A tryptophan on a β-strand of the target, a DUF1905 domain-containing protein from Propionibacteriales, meets several hydrophobic side chains of the starting nanobody. The site also offers phenylalanines, a threonine-rich loop and a set of basic residues.

Target sequence: MEDFSFTAELWQWEAQTTSSWFFVSLPADLADDLRMEAGPPRGFGSIRVEVVIGSSVWKTSVFPSDGTFVLPVKKPVRVKEGIDPGDTVEVSVRPIDD

Starting nanobody: QVQLVESGGGLVQPGGSLRLSCAASGFSLSNYDNYWVRQAPGKGPEWLSHMSKSGDETKYTDSVKGRFTISRDNAKNTLYLQMNSLKPDDTAVYYCVAWDEDGPDTLYWGQGTQVTVSS

Every structure and outcome here reflects a prediction model's view of the interface, not a laboratory measurement. Numbering is sequential along each chain and follows no antibody scheme. All mutations are in the binder, each made on the best design so far, called the working design.

## Step 1: T106E

Thr106, in CDR3, rests against target Lys74. With glutamate here, predicted binding is essentially unchanged, and the mutation is not kept. Glu106 forms a salt bridge with target Arg48, whose benefit may be offset by the cost of desolvating the charges.

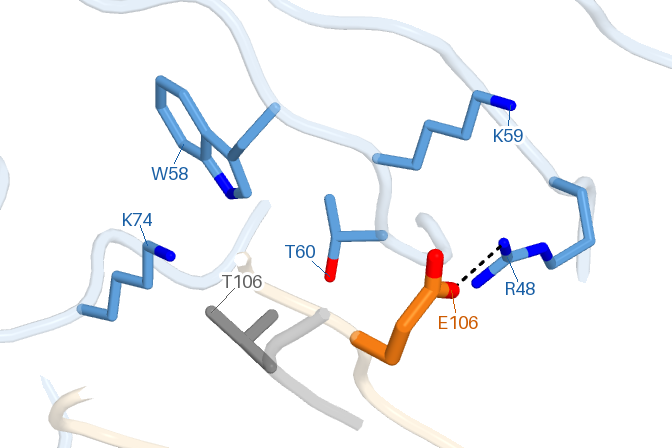
T106E, with the old side chain gray, the new one orange, and target residues including Arg48 and Lys74 blue. In every panel, a dashed line is a polar contact in that particular model; some don't hold up in repeat predictions, and the text doesn't count them.

## Step 2: Y35F/G103S

Tyr35 in CDR1 contacts target Trp21, while the backbone of Gly103 in CDR3 hydrogen-bonds to target Lys74. Predicted affinity falls. The variant cannot be placed reliably on the target, so contacts do not show which mutation is responsible.

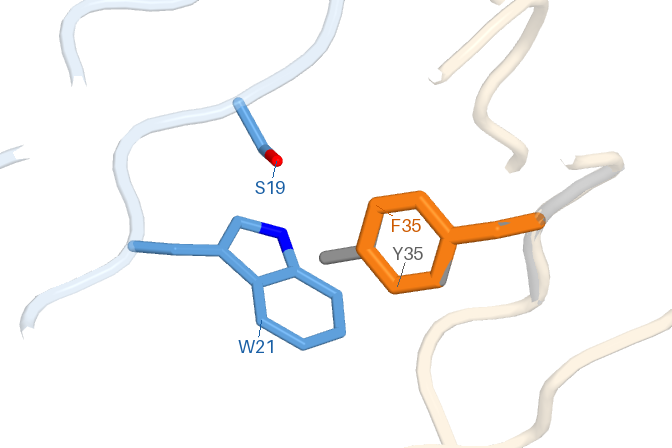
Y35F near target Ser19 and Trp21, with the variant laid onto the earlier design's pose.

## Step 3: G103N

Gly103, with its backbone bond to target Lys74, now changes alone. The result is a poorer predicted binder, with no dependable pose. Glycine may permit a loop shape that residues with side chains adopt less easily.

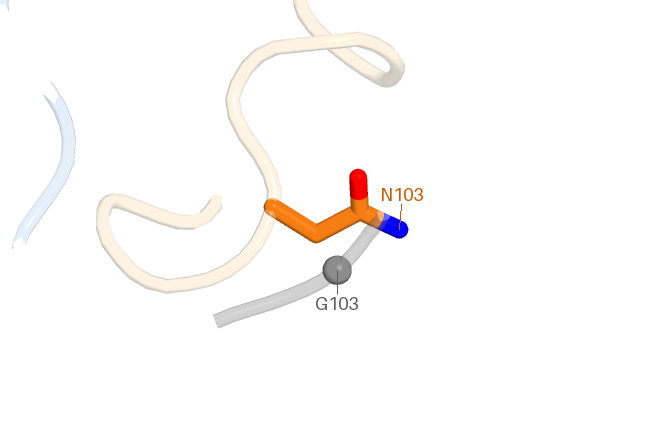
G103N, with no target residue close enough to be drawn.

## Step 4: T106W

Tryptophan replaces the threonine lying against target Lys74. Computed binding goes down. The docking becomes uncertain, perhaps because the indole ring is too bulky for this part of CDR3.

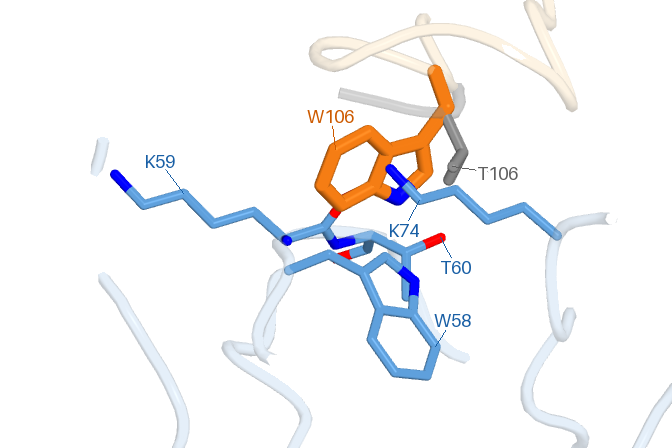
T106W with target Trp58, Lys59, Thr60 and Lys74.

## Step 5: H50S/T106S

His50 in CDR2 only grazes target Thr18, and Thr106 still leans on target Lys74. Predicted affinity rises sharply, and this becomes the working design.

Ser50 hydrogen-bonds to the side chain and backbone of target Thr18. Ser106 bonds to target Thr60 and pairs backbone to backbone with target Lys59. Binder Asp33 and Tyr35 gain bonds to target Ser19, while binder Glu101 loses its salt bridge to target Arg78. Dropping threonine's methyl group may let CDR3 settle along the target strand, though this step cannot separate the two mutations.

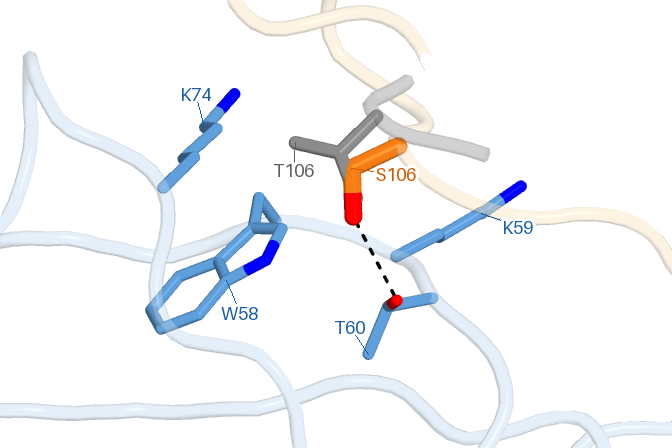
T106S with target Trp58, Lys59, Thr60 and Lys74.

## Step 6: Y35I/K59S

Tyr35 now touches target Thr17 and Trp21 and hydrogen-bonds to Ser19 and Trp21. The binder's own Lys59, in CDR2, lies against target Thr17 and Thr18, bonding to the Thr17 backbone. Predicted binding is greatly reduced. Ile35 retains only Trp21 and Ser59 only Thr18, suggesting that the shorter side chains cannot sustain the hydrogen bonds around this loop.

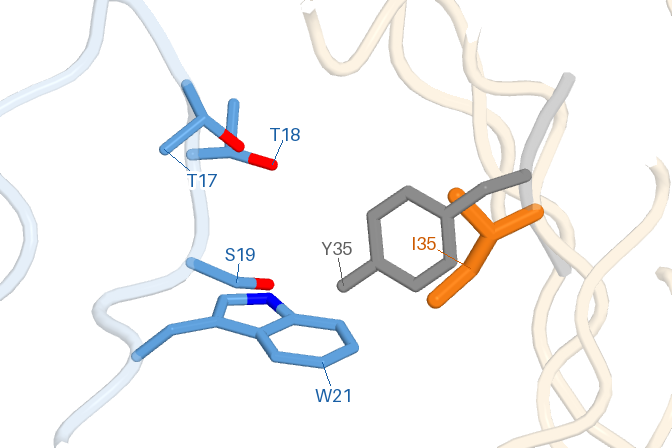
Y35I with target Thr17, Thr18, Ser19 and Trp21.

## Step 7: Y108H

Tyr108, in CDR3, lies against target Arg48. Histidine makes a better predicted binder and joins the working design. It only brushes target Arg48 and Ser61, so the contacts leave the gain unexplained.

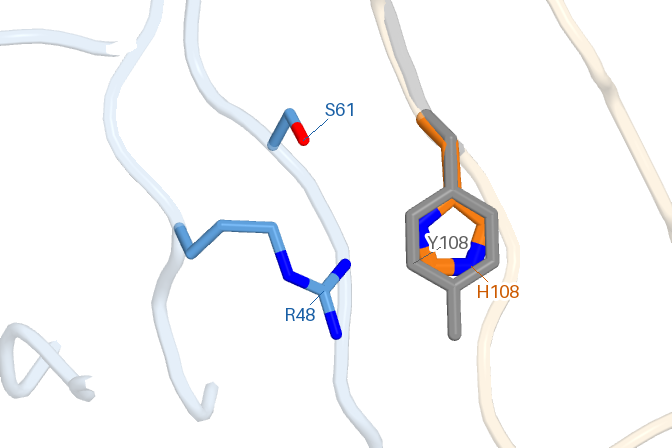
Y108H with target Arg48 and Ser61.

## Step 8: Y35F/D105Q

Tyr35 hydrogen-bonds to target Ser19 and Trp21. Asp105, in CDR3, forms a salt bridge with target Arg48 and touches target Lys59, close to the target's like-charged Asp98. Computed binding goes down steeply. Phe35 preserves the packing without the hydrogen bonds, and Gln105 makes no stable contact. Either loss of polar interactions could be responsible.

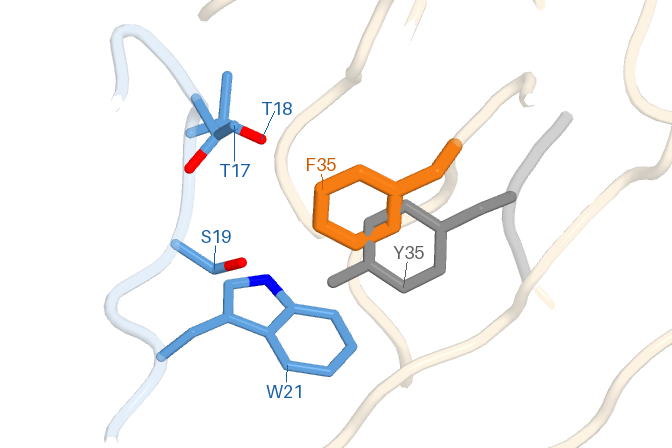
Y35F with target Thr17, Thr18, Ser19 and Trp21.

## Step 9: S106N/H108W

Ser106 bonds to target Lys59 and Thr60, while His108 skims target Arg48 and Ser61. Predicted affinity falls. Asn106 keeps the same bonds and Trp108 presses against Arg48, so these contacts offer no clear cause. Extra bulk may be unwelcome at either position.

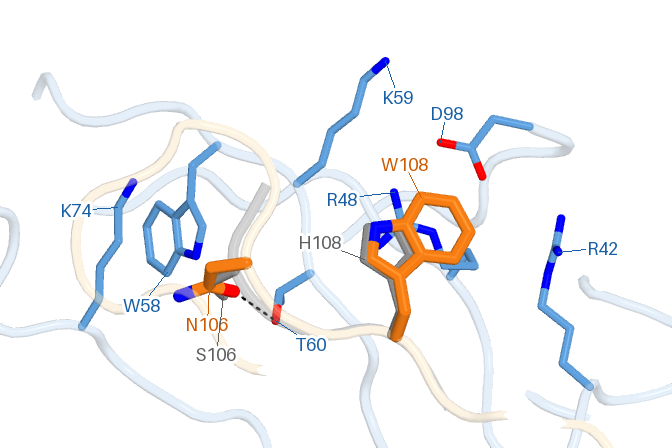
S106N/H108W with target residues including Arg48, Lys59 and Thr60.

## Step 10: E101K

Glu101, in CDR3, touches target Lys74 and hydrogen-bonds to the backbone of Lys75. Reversing its charge gives a much poorer predicted binder, for which no trustworthy pose emerges. Repulsion from those target lysines is a likely reason.

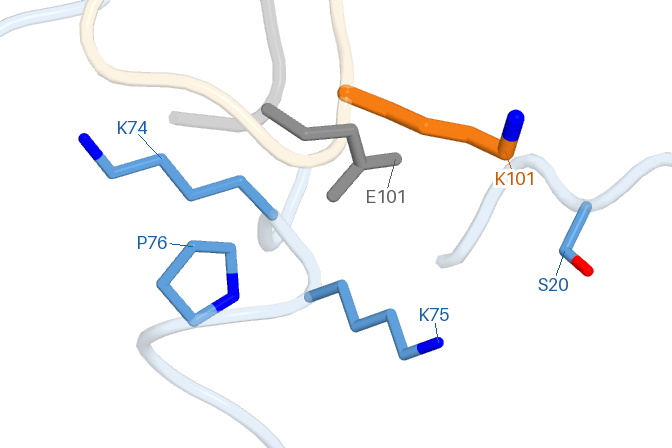
E101K with target Ser20, Lys74, Lys75 and Pro76.

## Step 11: D100S/D105H

In CDR3, Asp100 has only a glancing contact with target Lys74, whereas Asp105 pairs with target Arg48. Predicted binding is reduced. Ser100 stays peripheral, and His105 touches target Arg48, Lys59 and Thr60 without a salt bridge. Binder Leu107 also loses its backbone bond to Arg48. A looser hold on this arginine is a plausible cause, though neither mutation is tested alone.

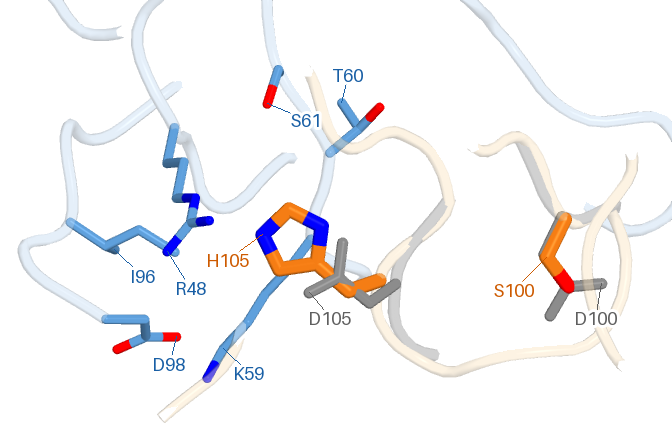
D100S/D105H with target residues including Arg48, Lys59 and Thr60.

## Step 12: D33E/L107S

Asp33, in CDR1, hydrogen-bonds to target Ser19. Leu107, in CDR3, nestles among target Trp21, Ser61, Phe63 and Pro72. Predicted affinity falls a long way. Ser107 hydrogen-bonds to target Thr60 and Ser61, but the pose shifts and binder Gln39 leaves target Phe44. The new polar bonds probably cannot replace leucine's hydrophobic packing.

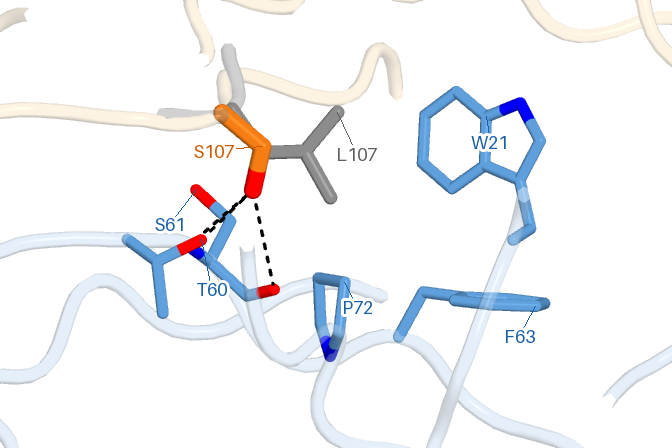
L107S with target Trp21, Thr60, Ser61, Phe63 and Pro72.

## Step 13: D102Y

Asp102, in CDR3, has no consistent partner on the target. With tyrosine, computed binding stays about level, so aspartate remains. Tyr102 reaches target Pro76 and binder Glu101 regains its salt bridge to target Arg78, but these contacts apparently add little.

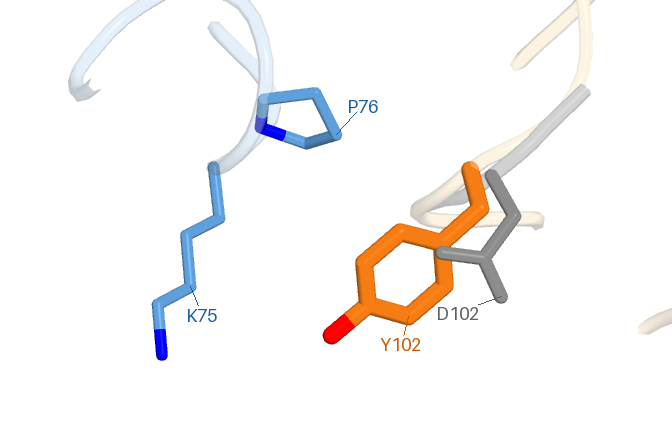
D102Y with target Lys75 and Pro76.

## Step 14: E101D

This mutation shortens the acidic side chain beside target Lys74 and Lys75. Predicted affinity holds roughly steady, and the working design keeps glutamate. Asp101 touches both lysines and preserves the bond to the Lys75 backbone. Together with step 10, this suggests that charge matters more here than length.

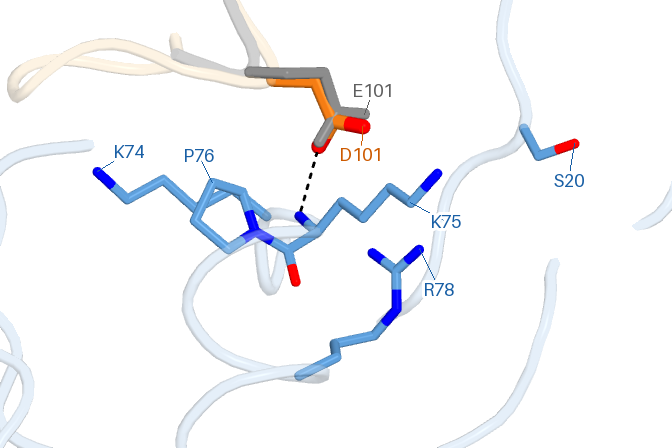
E101D with target residues including Lys74, Lys75 and Arg78.

## Step 15: L107Y/H108R

Leu107 sits against target Trp21, Phe63 and Pro72, while His108 lightly touches target Arg48 and Ser61. Computed binding goes down sharply, and the complex has no reliable arrangement. Tyrosine may overfill the space leucine occupies, arginine may repel Arg48, or both.

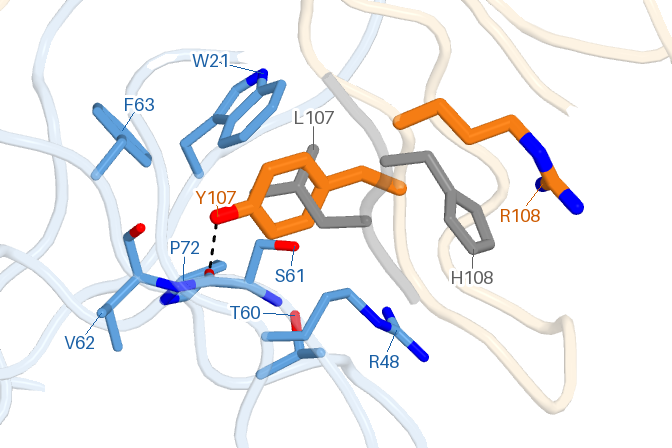
L107Y/H108R with target residues including Trp21, Arg48, Phe63 and Pro72.

## Step 16: D33E

Asp33, bonded to target Ser19, is now mutated on its own. Predicted binding is about the same, and the mutation is left behind. Glu33 maintains the bond, although binder Tyr35 loses its own to Ser19. This points to L107S as the main source of the loss in step 12.

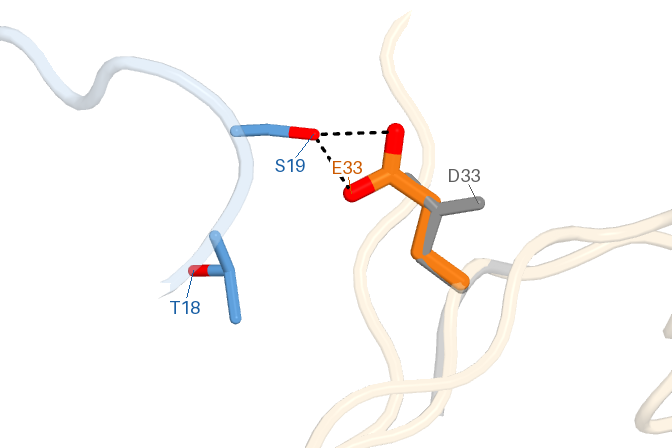
D33E with target Thr18 and Ser19.

## Step 17: S50H

Ser50, which at this point rests on target Thr18, reverts to the original histidine. Predicted binding is improved, and the mutation is kept. His50 contacts target Thr17, binder Tyr35 and Trp47 settle against target Thr18, and Trp47 gains a backbone bond to Thr17. This fit seems to outweigh the lost bonds to target Ser19. It also suggests that T106S drove the gain in step 5.

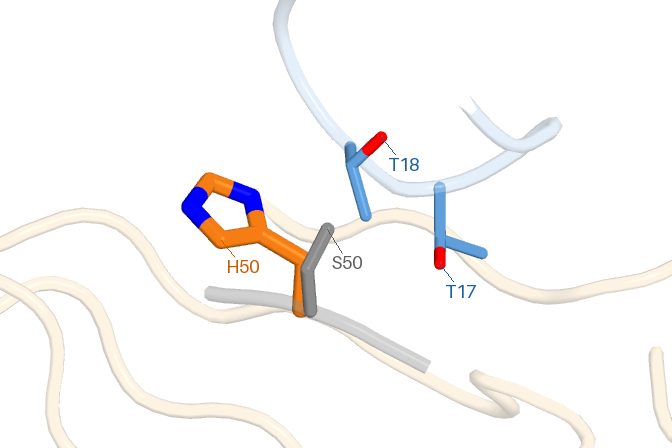
S50H with target Thr17 and Thr18.

## The resulting design

The best design comes from step 17 and differs from the start only by T106S/Y108H. It is a far better predicted binder, with a confidently modelled interface.

Final sequence: QVQLVESGGGLVQPGGSLRLSCAASGFSLSNYDNYWVRQAPGKGPEWLSHMSKSGDETKYTDSVKGRFTISRDNAKNTLYLQMNSLKPDDTAVYYCVAWDEDGPDSLHWGQGTQVTVSS

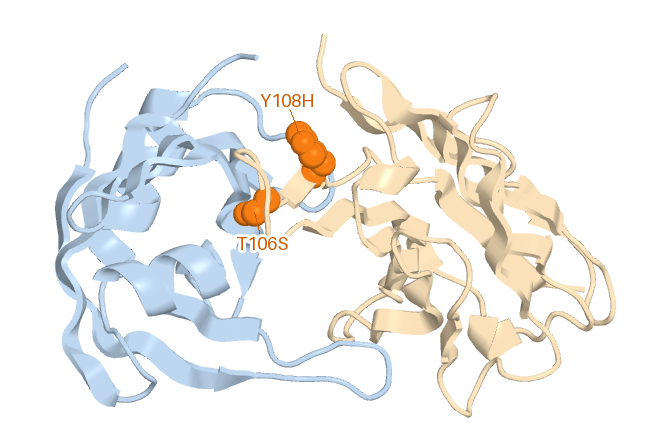
The whole final complex, with the target pale blue, the binder pale orange and the T106S/Y108H side chains as orange spheres.

## What this target wants

The predictions favor a hydrophobic core in which binder Tyr35, Trp47, Trp99 and Leu107 surround target Trp21, with Leu107 also meeting target Phe63 and Pro72. The binder's framework residues Gln39, Pro45, Tyr95 and Trp109 cover target Phe44, though no step varies them.

Around that core, they favor a small serine at binder position 106 to follow the target strand, and histidine at 50 and 108. Acidic side chains appear to suit position 101, beside target Lys74 and Lys75, and position 105, opposite target Arg48. Glycine is preferred at 103, while 33 tolerates glutamate and 102 tolerates tyrosine.

The changes to avoid are a positive charge at 101 and a large ring at 106. Paired mutations also argue against losing the Tyr35 hydroxyl, neutralizing Asp105, or replacing Leu107 with a small polar or larger aromatic residue. Added contacts alone are no assurance of higher predicted affinity.